The starting design was a 63-residue minibinder that rested its first helix against a largely helical patch of a DUF2623 domain-containing protein from Burkholderia. The following loop and part of the second helix extended the interface.

The target sequence: MATKSQKPQSALDAGYEAGMQADVEPSDYDMSFFEPDYRLGFVVGHSTAESIRRASPMAAAVMAADLGPRYNVPLDVLLEQLELPDDLCGIVEEAYEPGDPDDDESEEDDLA

The starting binder: PSVEAQSAIFYLKLIIRGFKTMPELRGYVEKAIKDAKEFIRKNGSTPEMEALLKELEEAVAAN

Here is the predicted structure of the unmutated complex.
């Protein structure tokens, strides 16, 4: 894109625009170089675009549940930005709960 | 307000914000307006749903 805006755009708004327009989700590593507000905006925008294209409010929650933890977006601010209804908040909240990363049970010791 | 009405309000708010950022989604948004009107016909409306639907229709008309 050859055009650069001179006016300040918040990181949140920049992220939202990028997320709305993205066809491909950036890697977790690439996103780690962006400000927290940018990452938050990206998740919200990408979730919004996905829900619109799929005609599904649930798709927004599913996308946010996937990207929010991966991009280190704090749960509380993500839920505030999305304003999810109570039924859909649970989908996102479950994704932030610590699970077993690989479900590898061999780490349990049987010490006597 | 019912769980379905809360979901519809959420979706309308999402679409309004998304359309203002990305007007290329007009075709999807027009379908969403049709679906919202069908929902209201079947389930009834709320003042909030009516206001959001009006705002969305005005946004589409302005583009």
């Amino acid at each position: 894109m050859a055009t650069k805006s001179q006016k300040p755009q918040s990181a949140l708004d920049a992220g939202y625009e990028a997320g709305m327009q993205a066809d491909v989700e950036p890697s977790d590593y690439d996103m780690s170089f962006f400000e927290p507000d940018y990452r938050l905006g990206f998740v919200v925008g990408h979730s919004t675009a996905e829900s619109i294209r799929r005609a599904s409010p649930m798709a927004a929650a599913v996308m946010a549940a996937d990207l929010g933890p991966r991009y280190n977006v704090p749960l509380d601010v993500l839920l505030e930005q999305l304003e999810l209804p109570d039924d859909l908040c649970g989908i996102v909240e479950e994704a932030y709960e610590p699970g077993d990363p690989d479900d590898d049970e061999s780490e349990e010791d049987d010490l006597a | 307000p019912s769980v379905e009405a809360q979901s519809a309000i959420f979706y309308l708010k999402l679409i309004i914000r998304g359309f203002k950022t990305m007007p290329e989604l007009r075709g999807y948004v027009e379908k969403a307006i049709k679906d919202a009107k069908e929902f209201i016909r079947k389930n009834g409306s709320t003042p909030e749903m009516e206001a959001l639907l009006k705002e969305l229709e005005e946004a589409v008309a302005a583009n």

At one end, the binder's F10 nestled among the target's P57, A60, E83, L84, P85 and L88. At the other, the binder's T21 and M22 met the target's M20, while its L25 and Y28 leaned on the target's I52. All structures here were predicted, and every binding outcome was computed from them rather than measured.

The first design changed M to R at position 22, and predicted affinity was far lower. The methionine, in the binder's loop, had rested against the target's M20 and Q21. With arginine, the complex could not be modelled reliably, so there were no new contacts to explain the loss. The start remained the running best.

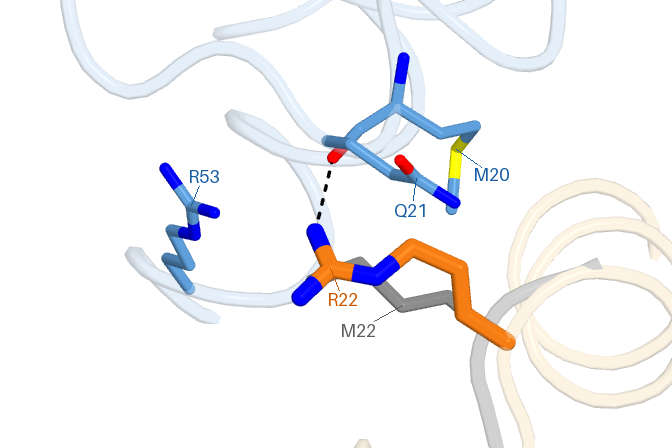
M to R at position 22 beside the target's M20, Q21 and R53, with the old side chain gray, the new one orange and the target's residues blue. Only one of the repeated predictions is pictured each time, with dashes for its possible hydrogen bonds; the discussion ignores those that don't recur across predictions.

Changing G to I at position 18 was strongly disfavored by the calculation. This glycine in the first helix had hydrogen-bonded through its backbone to the target's Y16. The variant had no dependable placement, but such a close approach probably left little room for a branched side chain. Glycine stayed.

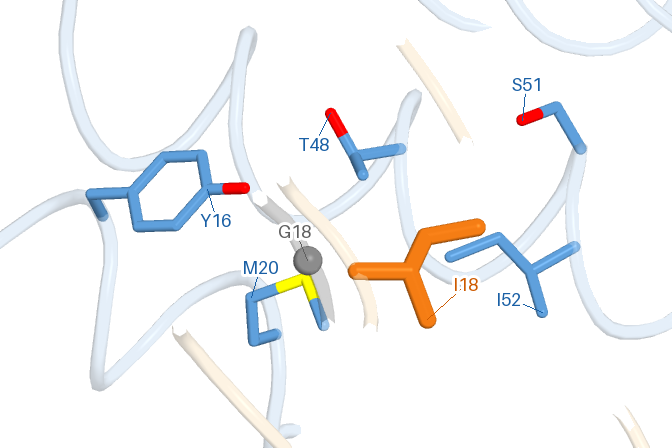
G to I at position 18, laid onto the earlier pose, with the target's Y16, M20, T48, S51 and I52.

With L to F at position 25, predicted affinity was higher. Leucine had reached from the binder's loop to the target's I52, and phenylalanine added the target's M20 and A49. The broader ring seemed to fill this nonpolar patch better, although the binder's I15 lost its packing with the target's I52. This became the running best.

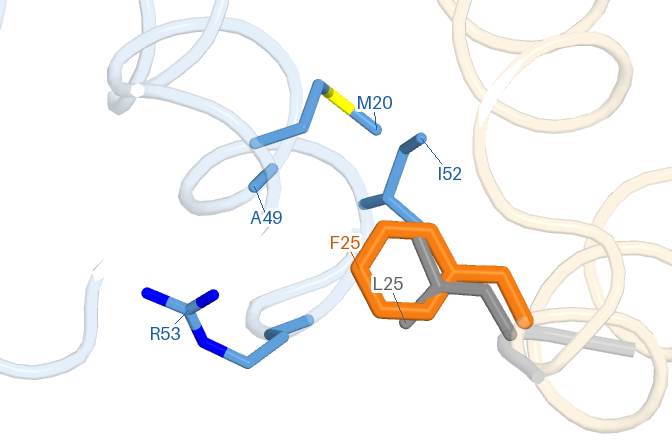
L to F at position 25, with the target's M20, A49, I52 and R53.

On that background, M to R at position 22 was computed to be very unfavorable. Arginine kept methionine's contacts with the target's M20 and Q21 and hydrogen-bonded to the M20 backbone. It also brought a positive charge close to the target's R53, a possible source of repulsion, though proximity alone did not establish the cause. The edit was dropped.

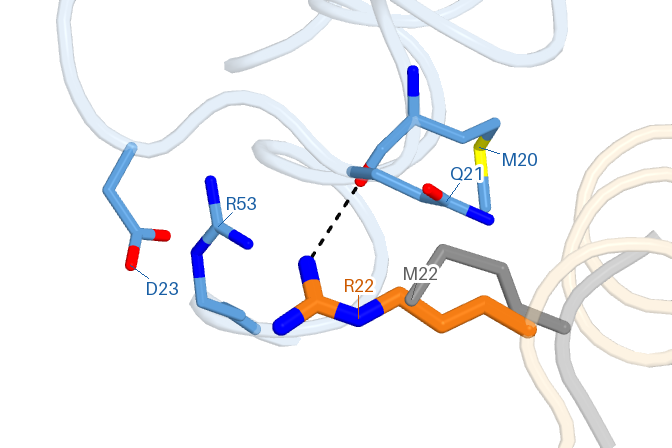
M to R at position 22, with the target's M20, Q21, D23 and R53.

An edit of M to V at position 22 left predicted affinity about the same. Valine touched the target's M20 and Q21 just as methionine had, suggesting that a shorter nonpolar side chain could do the job. The running best kept methionine.

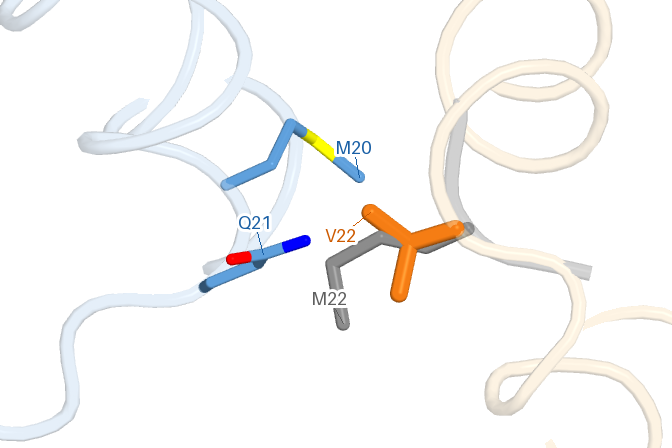
M to V at position 22, with the target's M20 and Q21.

For R to N at position 17, the predicted effect was strongly negative. Arginine had stretched from the first helix to lie against the target's Y16 and hydrogen-bond to its Q81. Asparagine may have been too short for that role, but the variant's binding position was too uncertain to check. Arginine was retained.

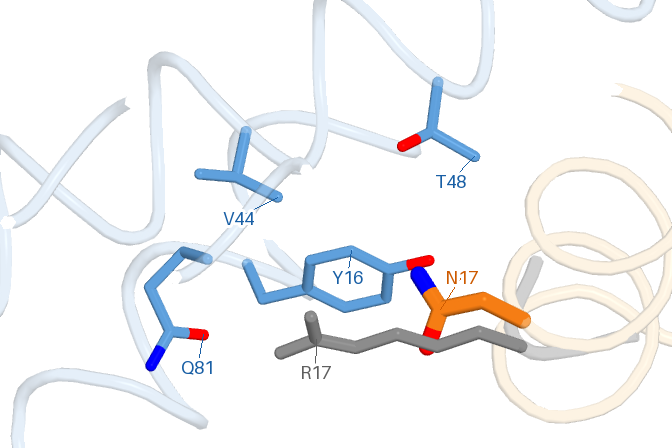
R to N at position 17, laid onto the earlier pose, with the target's Y16, V44, T48 and Q81.

Predicted affinity was much lower with T to K at position 21. Like threonine, lysine contacted the target's Y16, E17 and M20 from the first helix, and it added a salt bridge to E17. Elsewhere, the binder's F10 lost touch with the target's L88. The long side chain may have disturbed the helix's seating by more than a salt bridge could repay, and the edit was set aside.

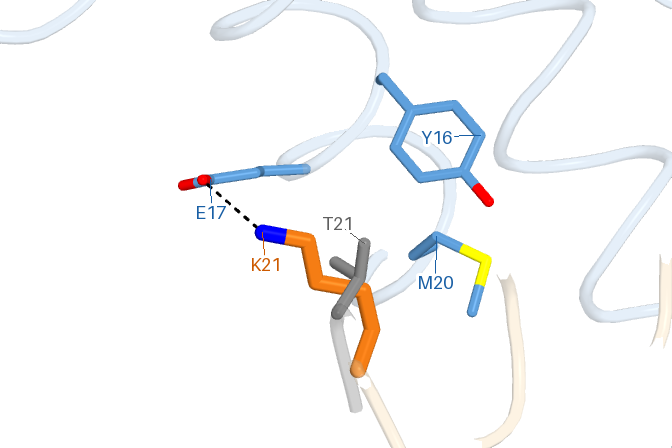
T to K at position 21, with the target's Y16, E17 and M20.

The calculation favored Y to F at position 11, in the first helix. Removing the hydroxyl gave up a hydrogen bond to the backbone of the target's S51, but the ring still met the target's S51, A55 and P57 and now also its S56. A polar group must shed water to enter an interface, and this one's hydrogen bond may not have covered that cost. The design became the running best.

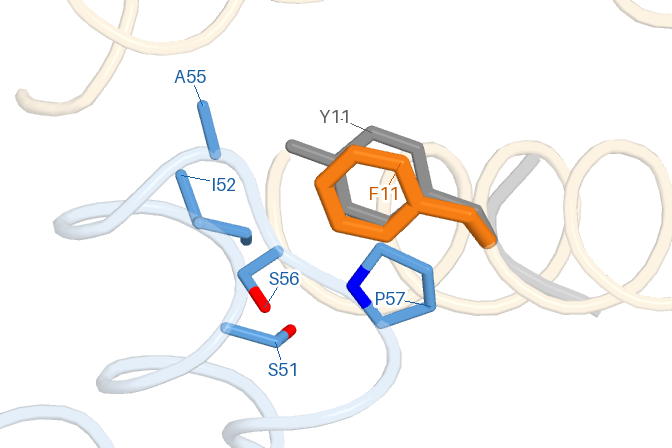
Y to F at position 11, with the target's S51, I52, A55, S56 and P57.

Replacing F with R at position 10 had a large negative predicted effect. Arginine formed salt bridges with the target's E83 and D86 but gave up the ring's contacts with its P57, A60 and L88. The binder's S7 and L14 picked up the target's P85 and E83, respectively. Burying a ring in this hydrophobic pocket was apparently worth more than pairing charges at its rim, and phenylalanine stayed.

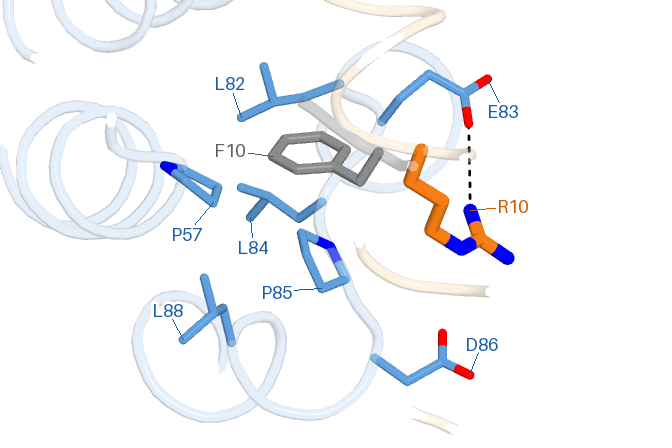
F to R at position 10, with the target's P57, L82, E83, L84, P85, D86 and L88.

An edit of F to L at position 11 was computed to be highly unfavorable. Leucine held only the target's A55, letting go of its S51, S56 and P57, and the binder's F10 slipped away from the target's L88. The site seemed to need the reach and flat face of a ring, beyond mere hydrophobicity. The running best was unchanged.

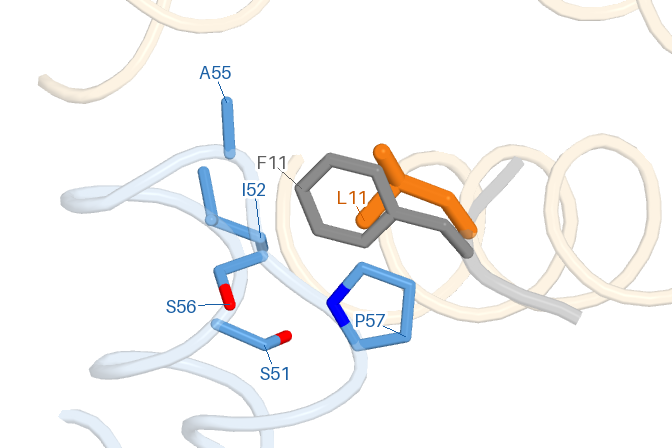
F to L at position 11, with the target's S51, I52, A55, S56 and P57.

The next design combined V to P at position 3 with S to N at position 7, and predicted affinity was higher. Near the start of the first helix, valine had pressed against the target's D87, which proline only grazed. Serine had brushed the target's P57 and P85, and asparagine lightly reached its L88 too. These faint contacts did not explain the gain, and neither edit could be credited alone. Both were carried forward.

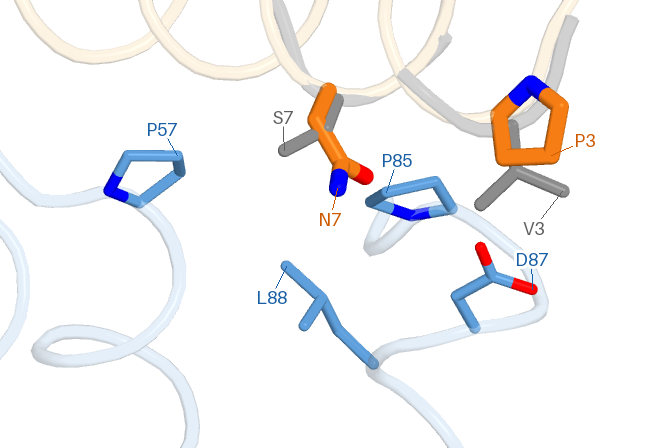
V to P at position 3 and S to N at position 7, with the target's P57, P85, D87 and L88.

Made on this running best, M to R at position 22 had an essentially neutral predicted effect. Arginine again kept the contacts with the target's M20 and Q21, bonded to the M20 backbone and sat near the target's R53. The same arrangement had accompanied a large loss earlier, so charge repulsion alone could not account for both outcomes. Methionine remained.

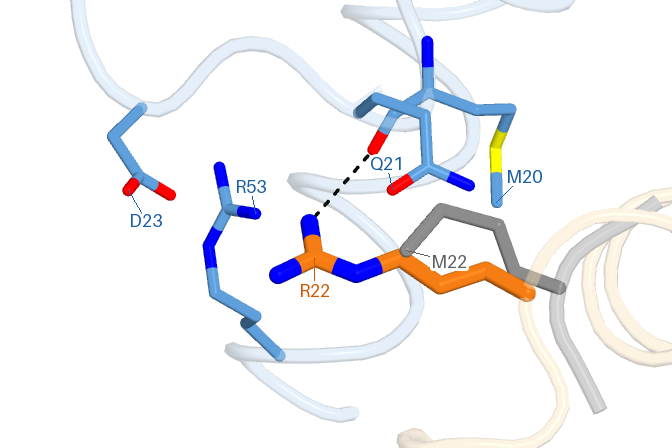
M to R at position 22, with the target's M20, Q21, D23 and R53.

Pairing N to Y at position 7 with R to A at position 17 was disfavored by the calculation. Where asparagine had skimmed the surface, tyrosine lay against the target's P57, P85, D87 and L88 and hydrogen-bonded to D87. The binder's K13 also regained a salt bridge with the target's E83. Alanine, however, hardly reached the target's Y16, by then arginine's only close partner. That loss may have outweighed the additions, but the two effects could not be separated. Neither edit was kept.

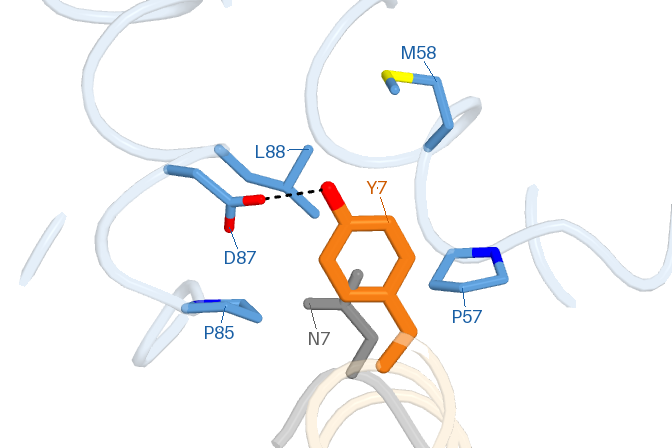
N to Y at position 7, with the target's P57, M58, P85, D87 and L88.

For I to A at position 15, the predicted effect was positive. Isoleucine was by now making only glancing contact with the target's I52, as did alanine, while the binder's N7 settled against the target's P57 in the variant. Alanine suits helices, and shedding little-used bulk may have let the first helix sit better. This was the new running best.

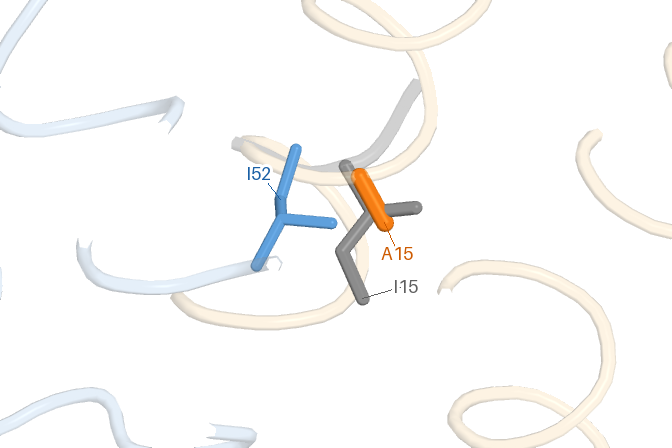
I to A at position 15, with the target's I52.

Together, R to T at position 17 and K to M at position 31 made predicted affinity far lower. Arginine had covered the target's Y16, while lysine, in the second helix, had only just reached the target's A55. No trustworthy complex emerged. The result fitted the earlier losses on replacing the binder's R17, though either edit could have contributed, and both were discarded.

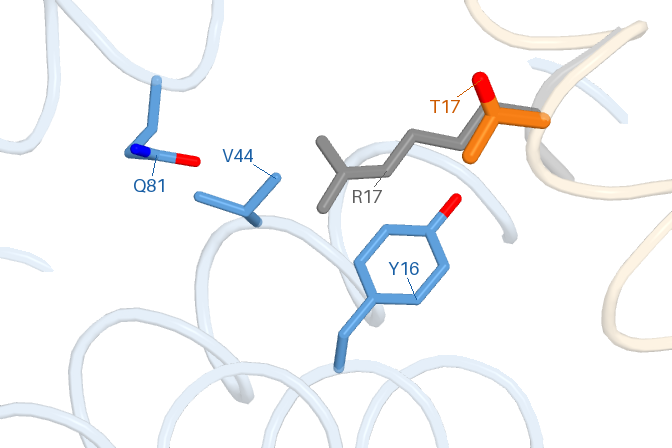
R to T at position 17, laid onto the earlier pose, with the target's Y16, V44 and Q81.

Changing N to H at position 7 made little difference to predicted affinity. Histidine kept asparagine's contact with the target's P57, added its P85, D87 and L88, and hydrogen-bonded to D87. Meanwhile the binder's F10 lost the target's L88, and the binder's F11 lost the target's S56. Gains at the edge may have been cancelled by losses at the two rings, and asparagine stayed.

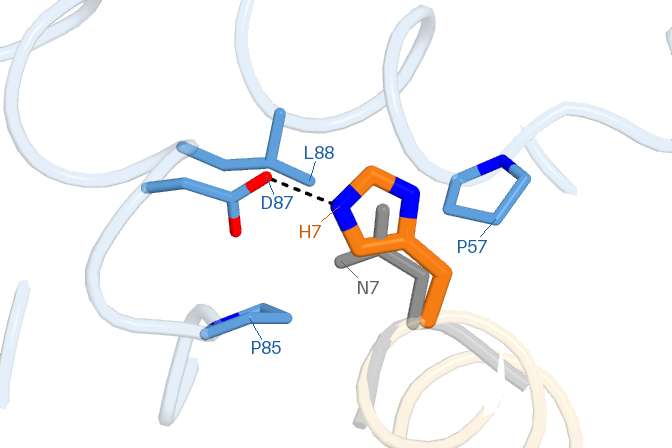
N to H at position 7, with the target's P57, P85, D87 and L88.

The best design overall carried V to P at position 3, S to N at position 7, Y to F at position 11, I to A at position 15 and L to F at position 25. Its interface was modelled with confidence, and its predicted affinity was far higher than that of the start.

The final binder: PSPEAQNAIFFLKLAIRGFKTMPEFRGYVEKAIKDAKEFIRKNGSTPEMEALLKELEEAVAAN

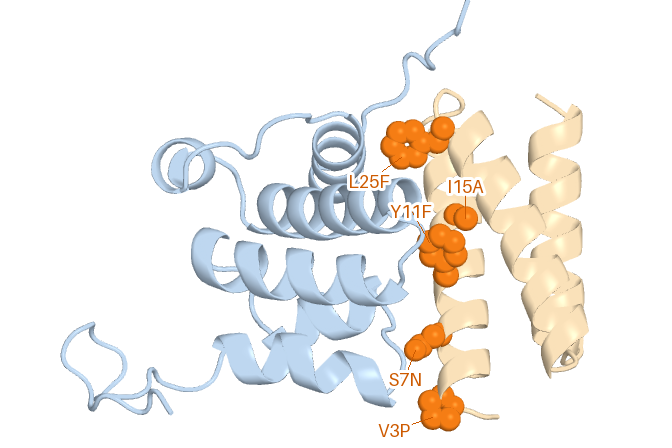
The whole final complex, with the target pale blue, the binder pale orange and the side chains that differ from the start as orange spheres.

Against this target, the predictions favored phenylalanine at three binder positions: 10 in the pocket around the target's P57, A60, L84 and L88; 11 across the target's S51, I52, A55, S56 and P57; and 25 over the target's M20, A49 and I52. The binder's L14 and Y28 added packing on the target's T48 and on its I52 and R53, respectively, though neither was varied.

Around the target's Y16, the calculations preferred the binder's long R17, tiny G18 and compact T21. They also favored a small alanine at binder position 15 and, as a pair, proline at 3 with asparagine at 7. Position 22 accepted methionine or valine, whereas arginine there was at best neutral. They argued against shrinking the ring at 11, shortening the side chain at 17, adding bulk at 18, and placing long charged side chains at 10 or 21, even where these formed salt bridges.